Target, the ECF RNA polymerase sigma-E factor from Idiomarinaceae: MFAPSDERLVKRALENNKQAWLQLVQRYEGLVFNYALRMSRSRDDALDLMQEVFVSLFRNLAGWRGDSSFKNWLMRIAYYRCIEHFRKRKEFADDYDVDQQASGSEWHDPEAVYSGQEDTQRLVAAMQQLSLEQRLVVELKFFQQLKLQEISEQIEVPLNTVKSRLYKAVDRLQEILEAV

Starting binder, a 125-residue nanobody (VHH): EVQLVESGGGLVQPGGSLRLSCAASGFSFFLYRMYWVRQAPGKGLEWVSEIDLYDGMTKYPQSVRGRFTISRDNAKNTLYLQMNSLRPEDTAVYYCAKGLNKSPVAPSQVGELVRGQGTLVTVSS

The predicted pose of the binder on its target:
Amino acid sequence: MFAPSDERLVKRALENNKQAWLQLVQRYEGLVFNYALRMSRSRDDALDLMQEVFVSLFRNLAGWRGDSSFKNWLMRIAYYRCIEHFRKRKEFADDYDVDQQASGSEWHDPEAVYSGQEDTQRLVAAMQQLSLEQRLVVELKFFQQLKLQEISEQIEVPLNTVKSRLYKAVDRLQEILEAV
Amino acid sequence: EVQLVESGGGLVQPGGSLRLSCAASGFSFFLYRMYWVRQAPGKGLEWVSEIDLYDGMTKYPQSVRGRFTISRDNAKNTLYLQMNSLRPEDTAVYYCAKGLNKSPVAPSQVGELVRGQGTLVTVSS
């Protein structure tokens, strides 16, 4: 009658029920993809990051003990995959600034995920103009709804640093989104 | 285009409660302070509540403190006002208002904010 709970789907997936695994992926792929779009420089980067998140979820599914919601636990996996994804790219790339091509062409087709709101597309593009550290605090605060102290604990920086990054990021986003 | 659509107003007896909602679109709702303002018949706009974008810190004038509660749901782009212990003097059109980007707006300047068409709350026996 009702859609199965995350707890039921996880239990069945751990019992090798492939349909339960597929249902978990289908339930959460939009959330994870939207996260990946906000954090990545291009759609291809976002697809790679999303794949890494679900591979990690598959390998670690038994590790969810129910202390937090499955959604929150999954998004913590997404956070760690994001950090590792960008650490590897920083080690081999000399350019971490906004990509001119991403602002022009590659970013113009997020339609599979954002088909209802033009403002969401503009926000994703604006997020690409923030540093990784700024994008992380915006994501954690506004899309994952963590309190500032929780963000400080998760990313292991002082609370005042979280506030500074967040205030600067919000100022920058507002400036970009209010420009013609 | 910024759109703010208020709902939930109606007729209620003194001492009653109402919950107002405001559906926001056309801007990135989570990036802005949000406000409730009201206009009683024949009066100017009065600031009723403010909620920030960071930790959800709220502010109220003395006239409603303890009775009204502002809240927001950034995932639904929706602002709320829970009004308890309503009095006849709370009768007004209530408007949801989008803040300016940098600083809280002074209560005397809330009339400068973009707002919706409003929802009428009537407190009468």

The site was a helical surface of the target, with hydrophobic residues such as L123, F142, L166, Y167 and V170 alongside charged ones such as D119, K141 and E178. The starting binder reached it through CDR1 (G26, F27, F30, L31, Y32) and CDR2 (Y54, D55). Numbering runs sequentially along each chain and follows no antibody scheme. Every structure and binding outcome here was computed, not measured. Each mutant was made from the running best, initially the starting binder.

Compared with the running best, the binder carrying Y54L showed about the same predicted affinity. Y54 had rested against target L166 and Y167, with a backbone hydrogen bond to K141. Leucine kept the packing without that bond, while binder D52 and L53 gained contacts with target Y167. The aromatic ring appeared dispensable.

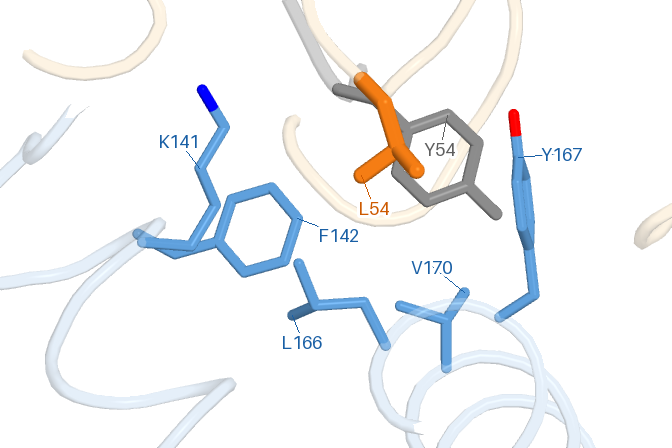
Y54L, with the old side chain in gray, the new one in orange, and target K141, F142, L166, Y167 and V170 in blue. These views use one predicted model apiece and draw its polar contacts as dashes; some don't hold up in repeat predictions, and the text doesn't count them.

Y54H was predicted to be strongly unfavorable. The binder could no longer be placed reliably, so there were no new contacts to inspect. Histidine is more polar than tyrosine and probably made a poorer partner for target L166 and Y167.

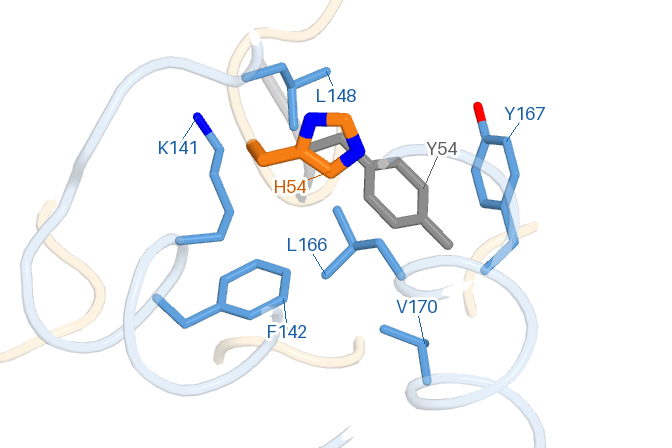
Y54H beside target K141, L148, L166 and Y167.

L53R is worth a look, because it sharply impaired predicted binding. L53, in CDR2, had only grazed target F142 and V170, yet the mutant gave no dependable complex. A long, charged side chain may have been hard to accommodate beside those nonpolar residues.

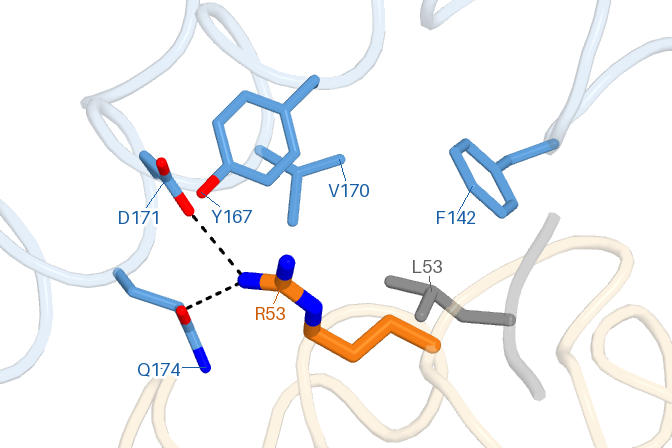
L53R with target F142, Y167, V170, D171 and Q174.

The modelled interface for F30D was far worse than that of the running best. F30 had lain against a hydrophobic patch of target L123, F142 and F143, and with aspartate the binding mode was uncertain. The cost of stripping water from a carboxylate on this patch was a plausible cause.

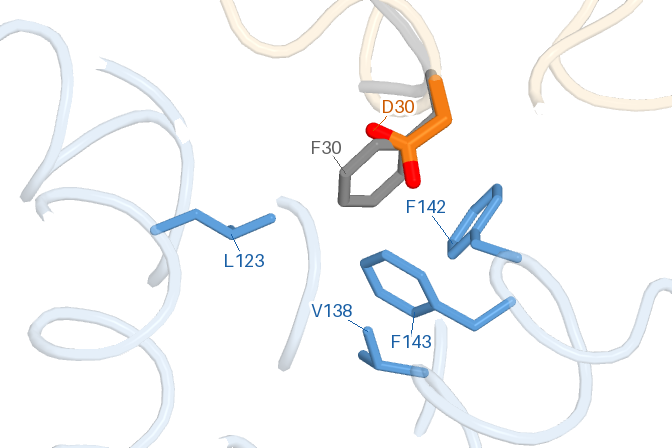
F30D laid onto the earlier design's pose, with target L123, V138, F142 and F143.

The short version for Y54N: worse predicted binding. No trustworthy arrangement emerged for this mutant. A small polar amide presumably could not replace the tyrosine's packing against target L166 and Y167, as the similarly sized leucine had.

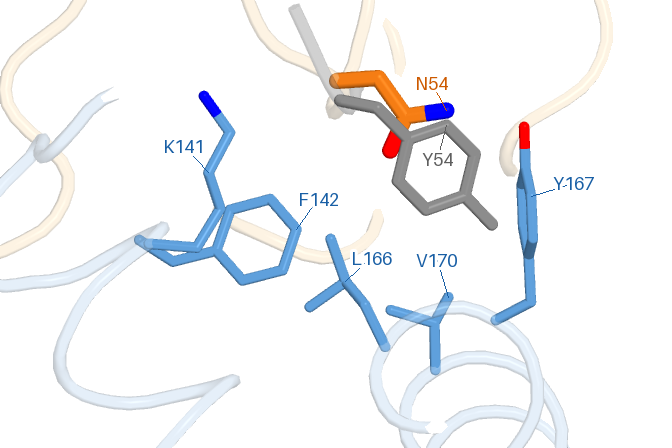
Y54N near target K141, F142, L166, Y167 and V170.

Given L31D, binding was expected to be greatly diminished. L31 had nestled among target V170, L173 and Q174, with a backbone hydrogen bond to Q174. The mutant had no well-defined position on the target, probably because aspartate both removed nonpolar surface and brought a charge to a largely hydrophobic spot.

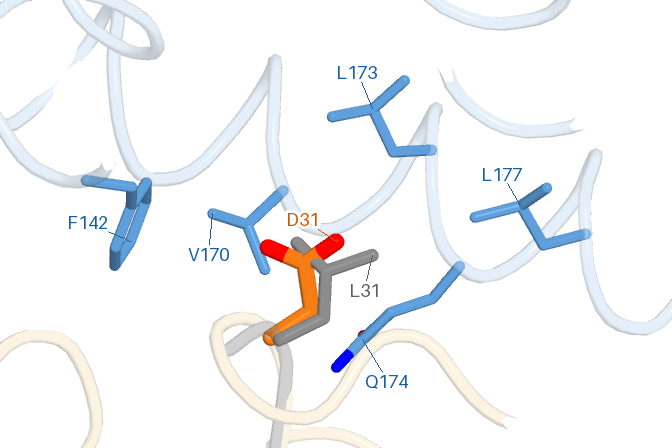
L31D laid onto the earlier design's pose, with target V170, L173, Q174 and L177.

Relative to the running best, the binder carrying F30N showed little change in predicted affinity. Of the phenylalanine's target partners, asparagine retained only F142, but binder L31 picked up L123 and F142 while leaving V170. That shift may have compensated. The contrast with F30D suggested that the charge had done more harm than the loss of the ring.

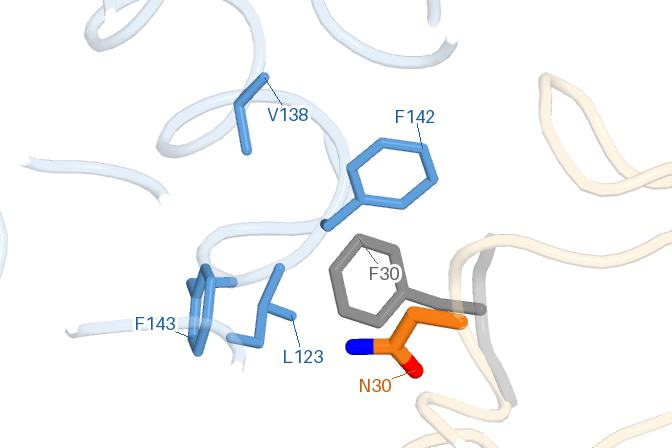
F30N beside target L123, V138, F142 and F143.

Y54K was computed to be unfavorable, and its contacts could not be assigned with confidence. Lysine would have put a positive charge where tyrosine had met target L166 and Y167, close to the target's own K141. Either charge burial or repulsion could have accounted for the loss.

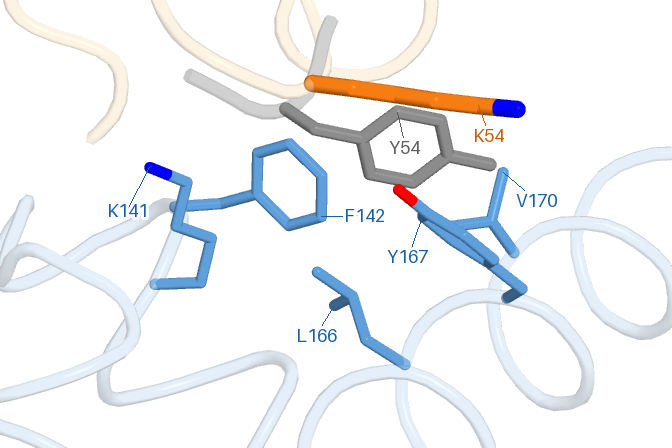
Y54K with target K141, F142, L166, Y167 and V170.

Y54V is worth a look, because it improved predicted binding. Valine preserved the backbone hydrogen bond to target K141 and the packing against L166 and Y167, and also reached L148. Binder D52 gained a hydrogen bond and packing with target Y167, and binder D55 formed a salt bridge with target K163, although binder G26 lost its backbone bond to target D119. A compact hydrophobic residue may have let CDR2 settle more favorably. This mutant became the running best.

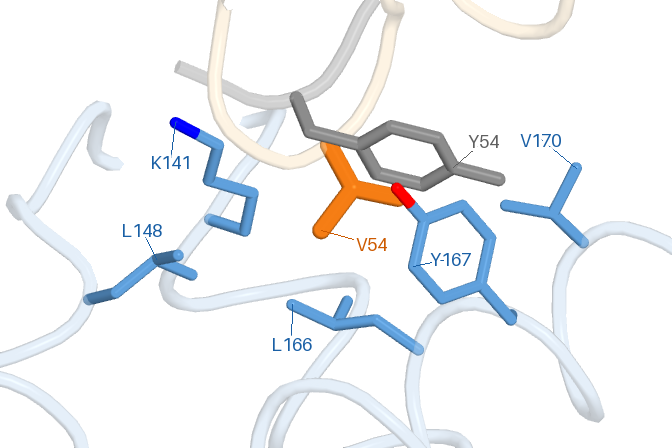
Y54V among target K141, L148, L166, Y167 and V170.

For Y32D, the predicted interface fell far below that of the running best. Y32, in CDR1, had leaned on target Q174 and hydrogen-bonded to E178. The mutant yielded no reliable structure of the complex. Aspartate was probably too short to replace the packing and likely to repel E178.

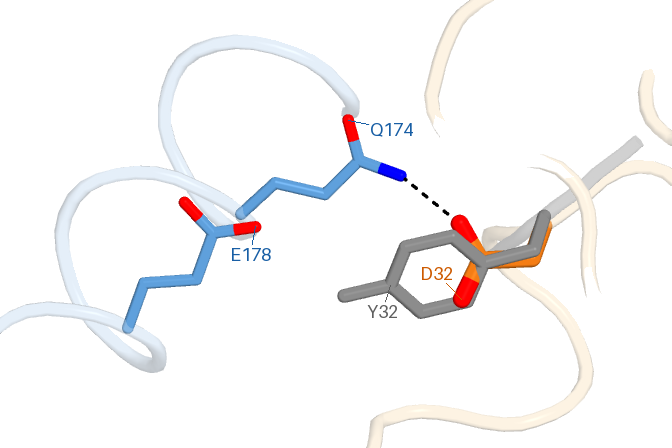
Y32D with target Q174 and E178.

In short, for S28L: no real change in predicted binding. S28, in CDR1, had only brushed target L177, whereas leucine met L123. Binder N101 also gained a hydrogen bond to target E178. The added contacts brought no evident benefit, and the mutation was not kept.

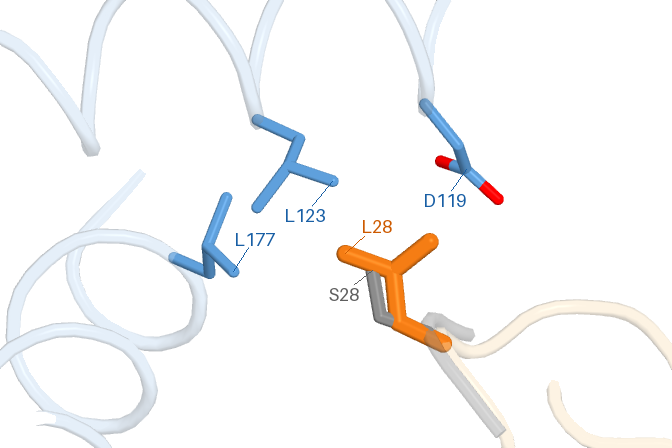
S28L near target D119, L123 and L177.

With N101R, binding was expected to improve. N101, in CDR3, had simply rested against target Q174. Arginine held that contact, extended along E175 and formed a salt bridge with D171, so its length and positive charge appeared to suit this acidic stretch of helix. N101R joined Y54V in the running best.

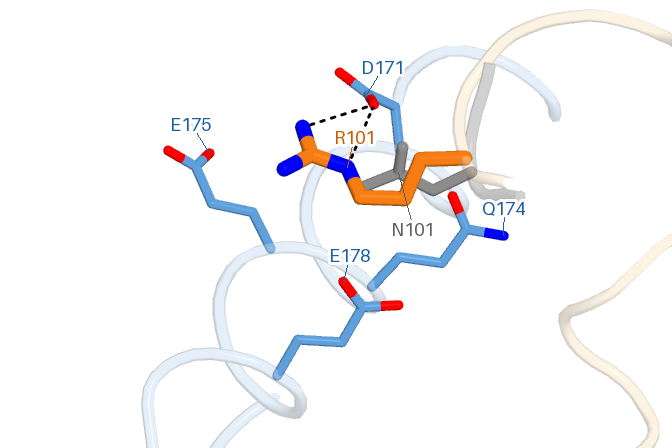
N101R alongside target D171, Q174, E175 and E178.

In comparison to the running best, the binder carrying V54Y showed roughly unchanged predicted affinity. The restored tyrosine traded target L148 for F142 and kept K141, L166 and Y167. Binder D55 switched its salt bridge from target K163 to K141, and binder D52 lost its hydrogen bond to target Y167. The contacts did not explain why valine's earlier advantage was absent here. V54 stayed.

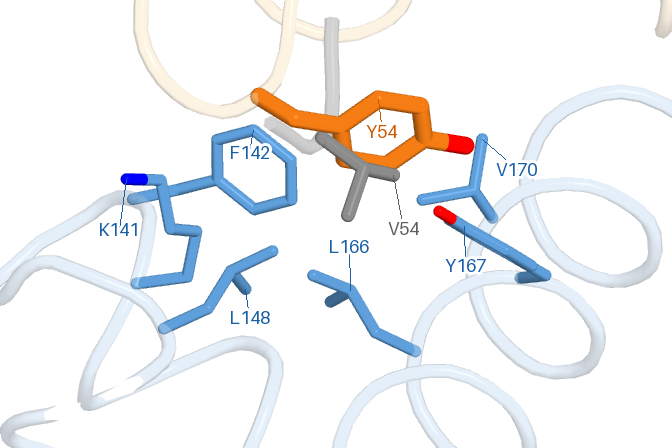
V54Y with target K141, F142, L148, L166 and Y167.

S28V+F30M was predicted to be favorable. Where serine had scarcely reached target L177, valine packed against both L177 and L123. Methionine kept the phenylalanine's contacts with target L123 and F142 but gave up F143. Together they may have fitted this hydrophobic patch better, though neither mutation was tested alone and neither could take the credit. Both were carried into the running best.

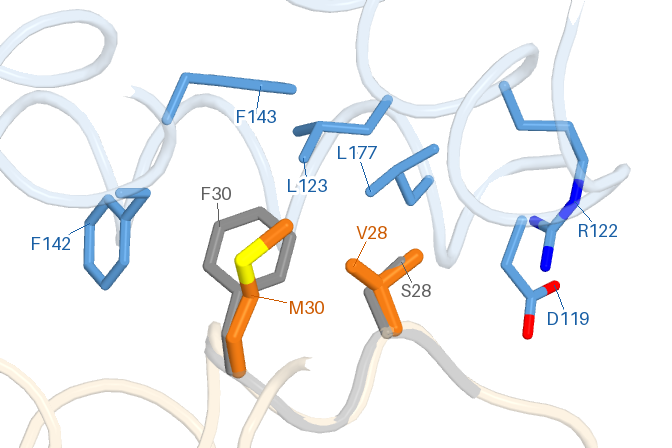
S28V+F30M with target D119, R122, L123, F142, F143 and L177.

V54Y is worth another look on this background, because it hardly moved predicted binding. Tyrosine exchanged target L148 for V170 while retaining K141, L166 and Y167. Binder D52 lost its contacts with target Y167, and binder D55 gained a salt bridge to target K141. CDR2 seemed to have two comparable arrangements, and valine was again retained.

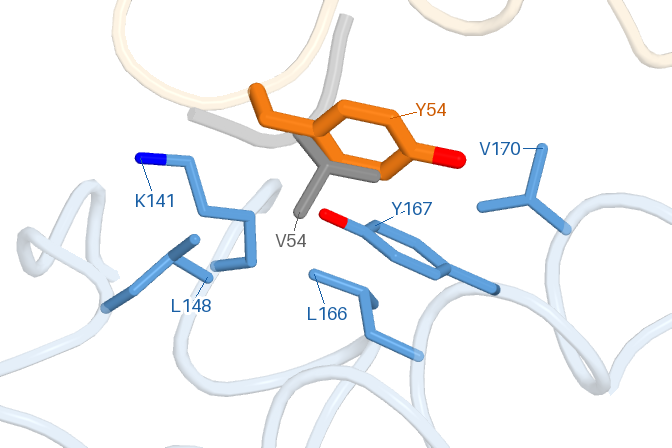
V54Y beside target K141, L148, L166, Y167 and V170.

The computed interface for D52F was much poorer than that of the running best. D52 had both touched and hydrogen-bonded to target Y167, and the mutant could not be positioned with any certainty. Phenylalanine's side chain cannot make that bond, and its bulk may also have disturbed CDR2.

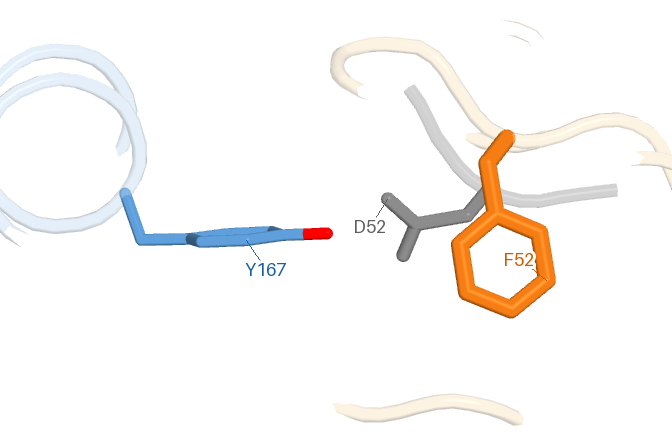
D52F next to target Y167.

The short version for E112L: predicted binding stayed about the same. Neither glutamate nor leucine at this CDR3 position made a lasting contact with the target, which probably explained why removing the charge mattered so little. E112 was kept.

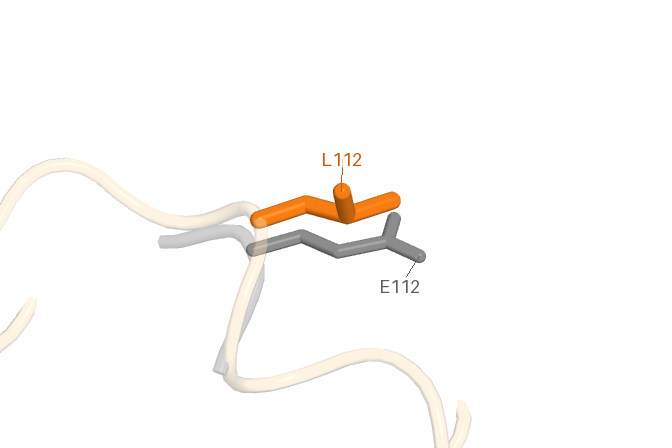
E112L, with no target residue close enough to be drawn.

Given K102N, binding was expected to be essentially unaltered. K102, in CDR3, had lain against target D171 without forming a salt bridge, and asparagine made the same contact. A positive charge seemed unnecessary here, and the running best remained as it was.

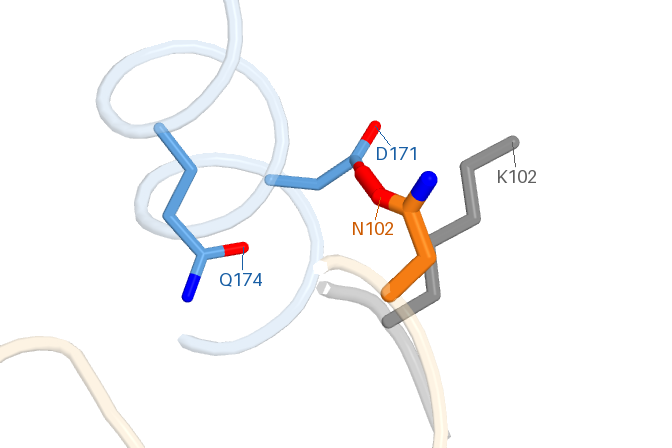
K102N with target D171 and Q174.

The best design overall carried S28V+F30M+Y54V+N101R: EVQLVESGGGLVQPGGSLRLSCAASGFVFMLYRMYWVRQAPGKGLEWVSEIDLVDGMTKYPQSVRGRFTISRDNAKNTLYLQMNSLRPEDTAVYYCAKGLRKSPVAPSQVGELVRGQGTLVTVSS

It was predicted to bind far better than the starting binder, with moderate confidence in the modelled interface.

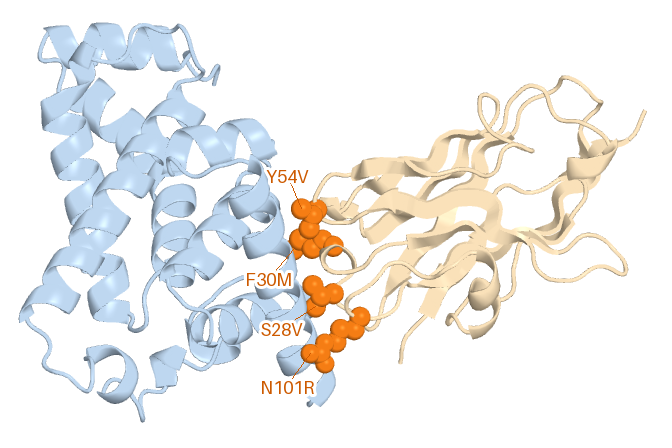
The whole final complex, with the target in pale blue, the binder in pale orange and the side chains that differ from the start as orange spheres.

Against this target, the predictions favored two hydrophobic contact areas supported by polar pairings. In CDR1, they favored V28 and M30 together over target L123, F142 and L177, with L31 against target V170 and L173. In CDR2, they favored L53 against target V170 and a hydrophobic residue at 54 against target L166 and Y167. Valine led there at first, but tyrosine matched it on later backgrounds.

The favored polar pairings were hydrogen bonds from binder Y32 to target E178 and from binder D52 to target Y167, and a long, positive side chain at 101, where arginine bridged to target D171 and E175 in the final model. Binder D55 paired with a target lysine, K163 or K141. Binder positions 102 and 112 tolerated the one change tried at each. The predictions argued against aspartate at binder positions 30, 31 or 32, phenylalanine at 52, arginine at 53, and histidine, asparagine or lysine at 54.